# A Minibinder for Alpha-Toxin Cn12

The surface covered by the binder spanned short strands and neighbouring loops of alpha-toxin Cn12, from the scorpion *Centruroides noxius*. It offered aromatic rings, a lysine, exposed backbone and the end of the chain.

Target sequence: RDGYPLASNGCKFGCSGLGENNPTCNHVCEKKAGSDYGYCYAWTCYCEHVAEGTVLWGDSGTGPCRS

Starting binder sequence: LKKLEKELKELLKKGEYDAAHNKISDAFAEVVKQLKNGKYSKENIKILEFLLKYLKKIYKLVKKDKSASQEDVNFRKQVAKELKDFIKKVKAKQ

The 94-residue binder met this surface mainly through helices 2 and 4. All structures and binding effects were computed rather than measured, and however believable, they remain predictions. Each mutant was built on and compared with the incumbent, the best design up to that point. Residues below belong to the binder unless assigned to the toxin.

## Helix 2 and the toxin's aromatic loop

The substitution p.Ser25Leu, in helix 2, scored far below the starting design. Serine had hydrogen-bonded to toxin Thr44 and to the backbone of toxin Ala42. The mutant could not be placed reliably on the target, suggesting that this close polar site had no room for a bulky hydrocarbon.

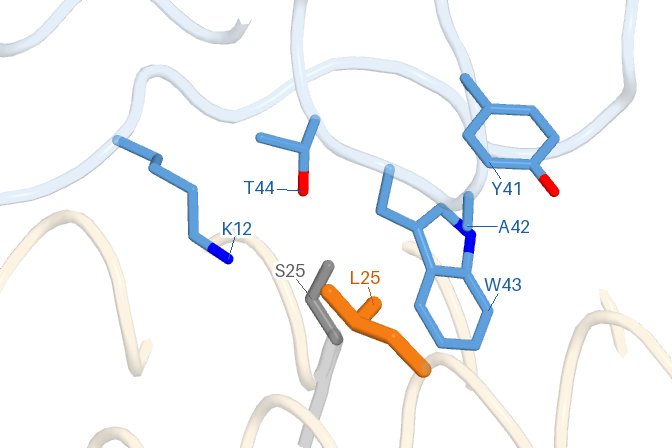
The substitution p.Ser25Leu, with the old side chain gray, the new one orange, and toxin residues including Ala42 and Thr44 blue. Each close-up shows one of several predicted models, with close polar atoms joined by dashes; the text counts only contacts that most of the models share.

With p.His21Ala, one turn earlier, computed binding was essentially unchanged, and the incumbent stayed. Alanine gave up histidine's hydrogen bond to the backbone of toxin Trp43 and made no lasting contact, so that bond apparently contributed little.

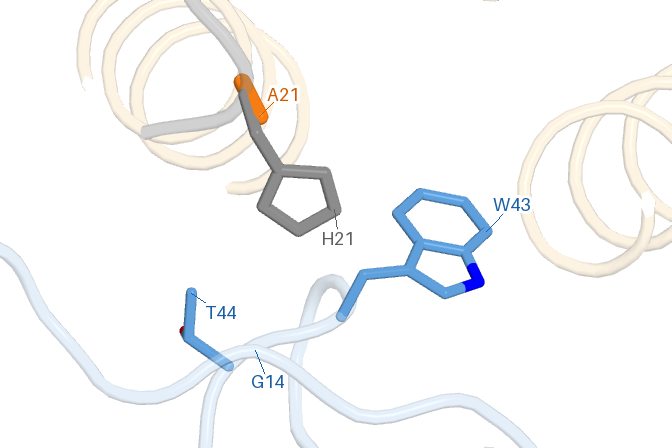
The substitution p.His21Ala beside toxin Gly14, Trp43 and Thr44.

## Packing around toxin Trp43 and Tyr41

In helix 4, p.Glu82Val sent computed binding down and was discarded. Glutamate had hydrogen-bonded to toxin Trp43 and the backbone of toxin Gly17. Valine lay against toxin Leu18 and Trp43, but the added nonpolar contact seemingly could not repay the lost bonds.

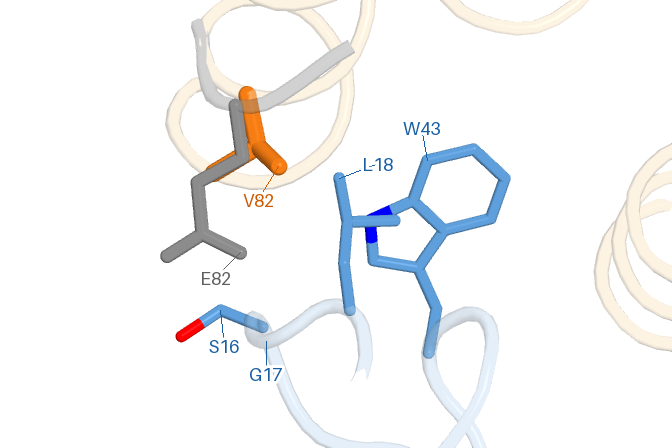
The substitution p.Glu82Val among toxin Ser16, Gly17, Leu18 and Trp43.

A mutant combining p.Leu11Ala, p.Val32Leu and p.Leu83Ala, in helices 1, 2 and 4 respectively, scored above the incumbent and replaced it. Position 11 made no persistent contact in either form. The longer Leu32 rested on toxin Tyr41, which valine had only grazed, while Ala83 still met toxin Trp43. Elsewhere, Asp18 and Ala19 gained backbone hydrogen bonds with toxin Ser67. The binder may have settled differently, but no single substitution could be credited.

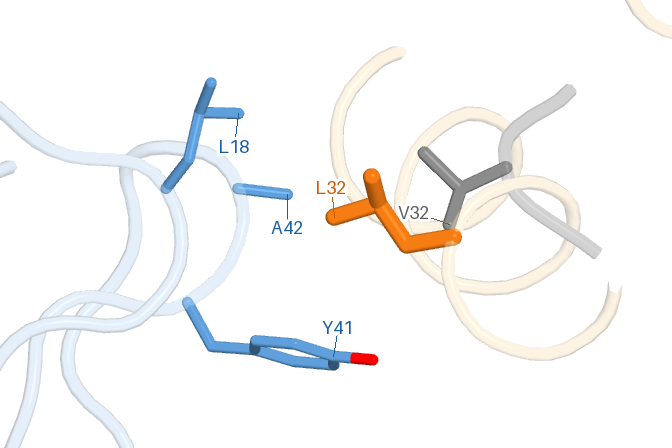
The substitution p.Val32Leu near toxin Leu18, Tyr41 and Ala42.

After p.Phe86Val in helix 4, the modelled interface improved, and this mutant became the incumbent. Phenylalanine had touched toxin Leu18, whereas valine touched toxin Trp43. Phe75 and Gln78 gained contact with toxin Ser16, although Leu32 left toxin Tyr41. The smaller side chain perhaps let helix 4 sit more snugly.

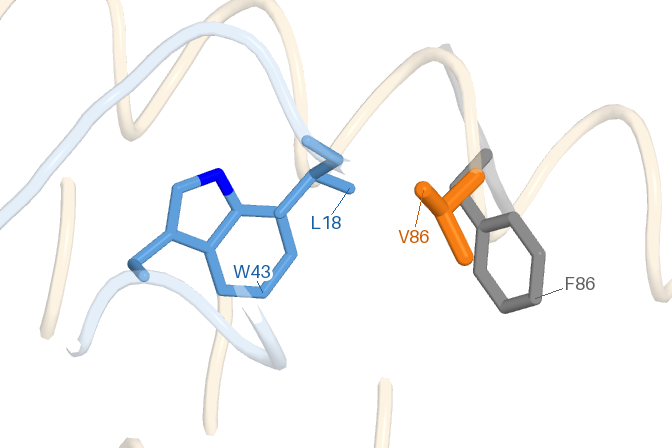
The substitution p.Phe86Val with toxin Leu18 and Trp43.

## The toxin's tail and central face

At the start of helix 2, p.Asp18Thr made computed binding go up and was carried forward. Threonine kept aspartate's contacts with toxin Cys11 and Ser67, including the backbone hydrogen bond, and also reached toxin Cys65. A compact, uncharged side chain bearing a methyl group probably suited these cysteines better than a carboxylate.

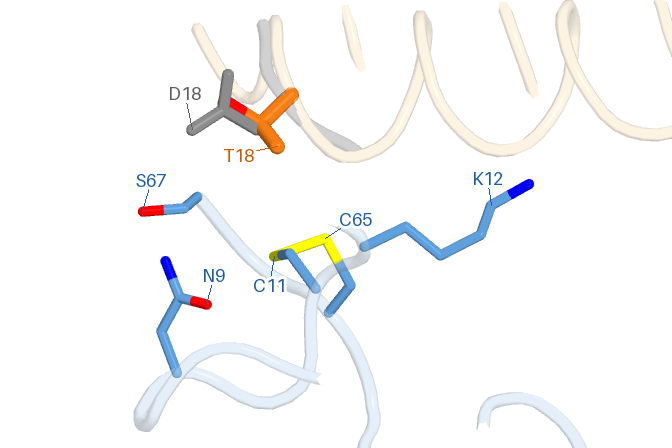
The substitution p.Asp18Thr beside toxin Cys11, Cys65 and Ser67.

The helix 4 mutant p.Val79Gln scored far below the incumbent. Both side chains contacted toxin Trp43, but with glutamine present, hydrogen bonds from His21 to that residue's backbone and from Ser25 to toxin Lys12 disappeared. A longer, polar group against the ring may have disturbed helix 2.

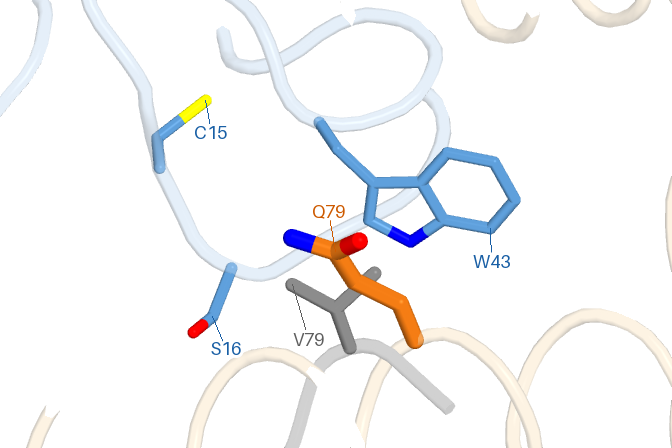
The substitution p.Val79Gln near toxin Cys15, Ser16 and Trp43.

Together, p.His21Phe and p.Asp26Lys in helix 2 and p.Phe75Trp in helix 4 drove computed binding sharply down and were rejected. No dependable bound arrangement emerged. Asp26 had formed a salt bridge with toxin Lys12 and a hydrogen bond with toxin Trp57, so a lysine there plausibly brought repulsion. The larger rings might also have crowded the places where His21 had met toxin Trp43 and Phe75 had covered toxin Gly14 to Ser16.

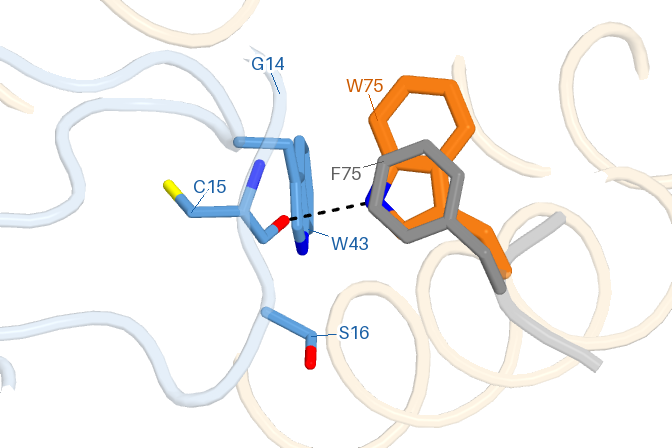
The substitution p.Phe75Trp with toxin Gly14, Cys15 and Ser16.

With p.Gly15Lys in the loop before helix 2, the reversion p.Thr18Asp and p.Phe75Trp, the modelled interface deteriorated greatly, and the incumbent stood. Lys15 only brushed toxin Ser67, and position 18 lost toxin Cys65. Trp75 bonded to the backbone of toxin Cys15 but left toxin Ser16, while Asn22 lost its bond to the backbone of toxin Lys12. Giving up threonine probably explained part of the decline.

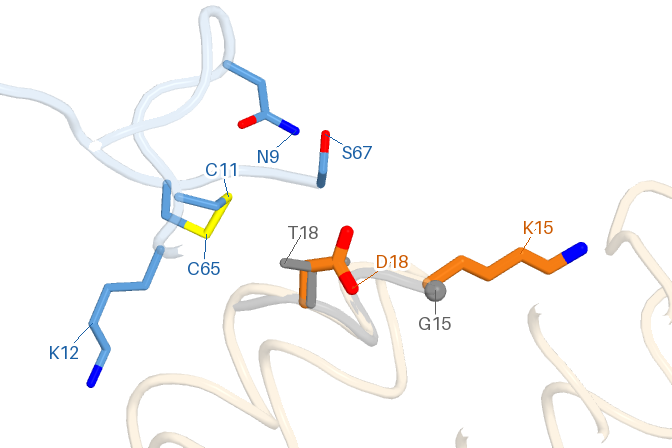
The substitutions p.Thr18Asp and p.Gly15Lys near toxin Cys11, Cys65 and Ser67.

In the same loop, p.Glu16His scored below the incumbent. Glutamate had lain against toxin Arg66 and Ser67, and histidine kept only the serine. A negative charge was presumably the better neighbour for arginine, although no salt bridge had been modelled.

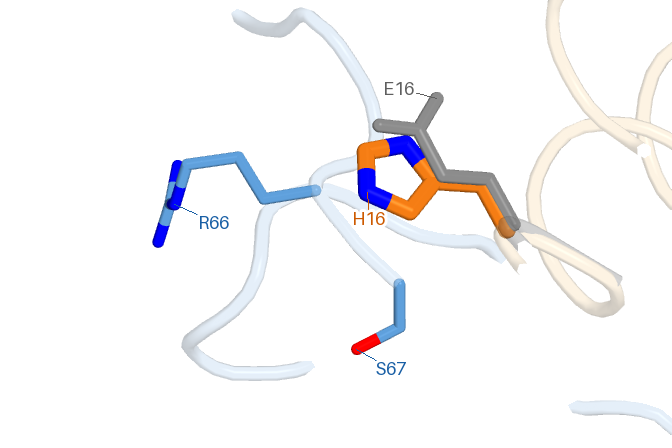
The substitution p.Glu16His beside toxin Arg66 and Ser67.

Next door in helix 2, p.Tyr17Asn left computed binding about level and was not adopted. Either residue hydrogen-bonded to toxin Ser67 backbone to backbone, an interaction that needed no particular side chain.

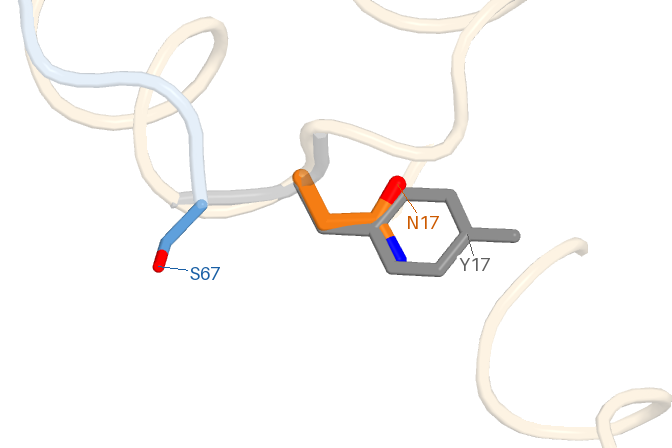
The substitution p.Tyr17Asn with toxin Ser67.

When p.Thr18Met was introduced, computed binding went down, so threonine stayed. Methionine kept the backbone bond and both toxin cysteines but no longer packed against toxin Ser67, and Asn22 lost its bond to the backbone of toxin Lys12. The extra length may have nudged the helix away.

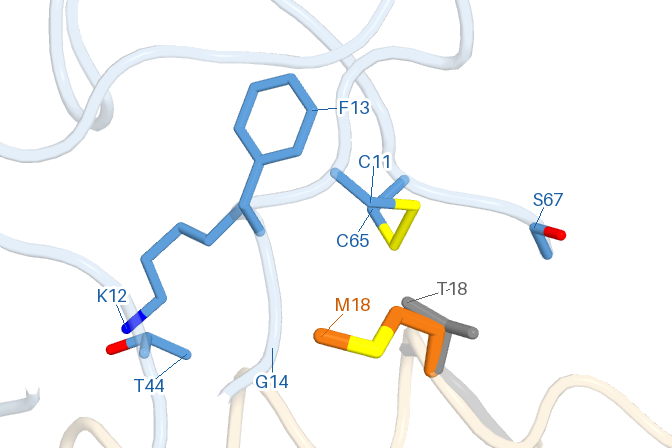
The substitution p.Thr18Met among toxin Cys11, Lys12, Cys65 and Ser67.

## The polar patch at toxin Lys12

The helix 2 combination p.His21Phe, p.Asn22Asp and p.Asp26His scored far below the incumbent. Phe21 traded a hydrogen bond for packing at toxin Trp43, and Asp22 held toxin Lys12 but lost toxin Trp57. His26 still touched that tryptophan, without aspartate's hydrogen bond to it or salt bridge to the lysine. Ser25 also released toxin Lys12, pointing to a damaged polar network, though the substitutions' shares were unresolved.

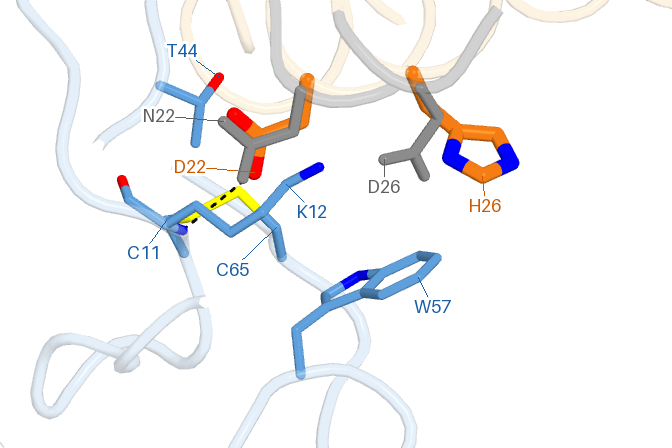
The substitutions p.Asn22Asp and p.Asp26His around toxin Lys12 and Trp57.

Under p.Thr18Leu, p.Asn22Asp and p.Asp26Pro, the modelled interface deteriorated severely, and none was kept. Leu18 lacked the contact with toxin Cys65, Asp22 lacked that with toxin Trp57, and Pro26 made no stable contact at all. Toxin Lys12 again lost its salt bridge and its bond to Ser25. Proline, having no backbone amide hydrogen, may also have distorted helix 2.

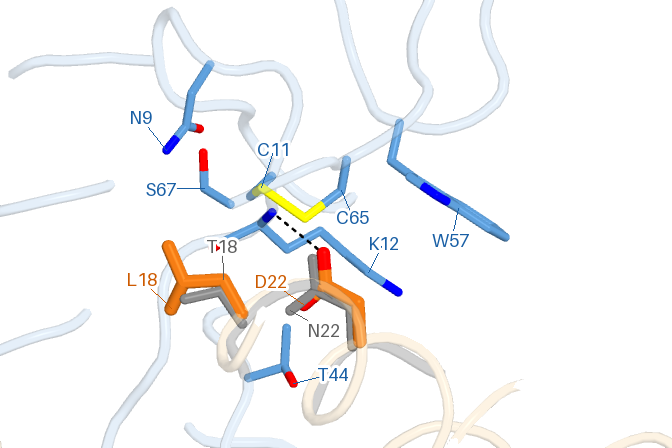
The substitutions p.Thr18Leu and p.Asn22Asp near toxin Cys11, Lys12, Trp57 and Cys65.

## The interface as a whole

The best design was the incumbent established by p.Asp18Thr, which also carried p.Leu11Ala, p.Val32Leu, p.Leu83Ala and p.Phe86Val. It scored far above the start, and its interface was predicted with confidence.

Final binder sequence: LKKLEKELKEALKKGEYTAAHNKISDAFAEVLKQLKNGKYSKENIKILEFLLKYLKKIYKLVKKDKSASQEDVNFRKQVAKEAKDVIKKVKAKQ

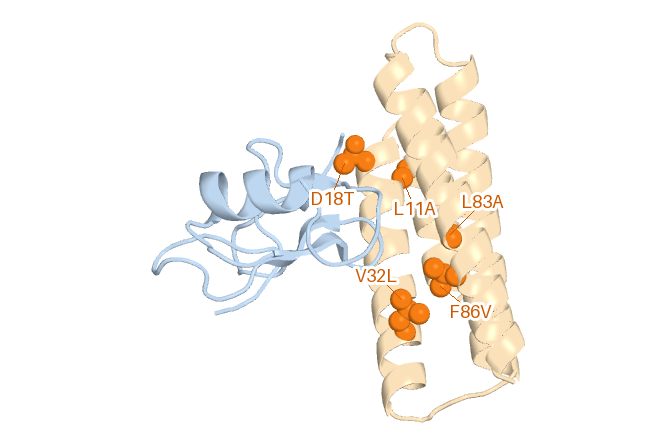
The final complex, with the toxin pale blue, the binder pale orange and side chains differing from the start as orange spheres.

The predictions favored a largely nonpolar cradle for toxin Trp43, formed by Phe28 and the compact Val79, Ala83 and Val86, with Glu82 supplying hydrogen bonds and Phe75 covering the adjacent surface. Around toxin Lys12, they favored short polar side chains: Asn22, Ser25 and the acidic Asp26. At the toxin's tail, they favored backbone pairing through positions 17 to 19, glutamate at 16 and a small, neutral threonine at 18. Positions 17 and 21 each tolerated a smaller residue.

The modelling argued against bulk at 25, a long side chain at 18, a long polar one at 79 and removal of the carboxylate at 16 or 82. It also disfavored replacing Asn22, Asp26 or Phe75, although that evidence came only from combined substitutions.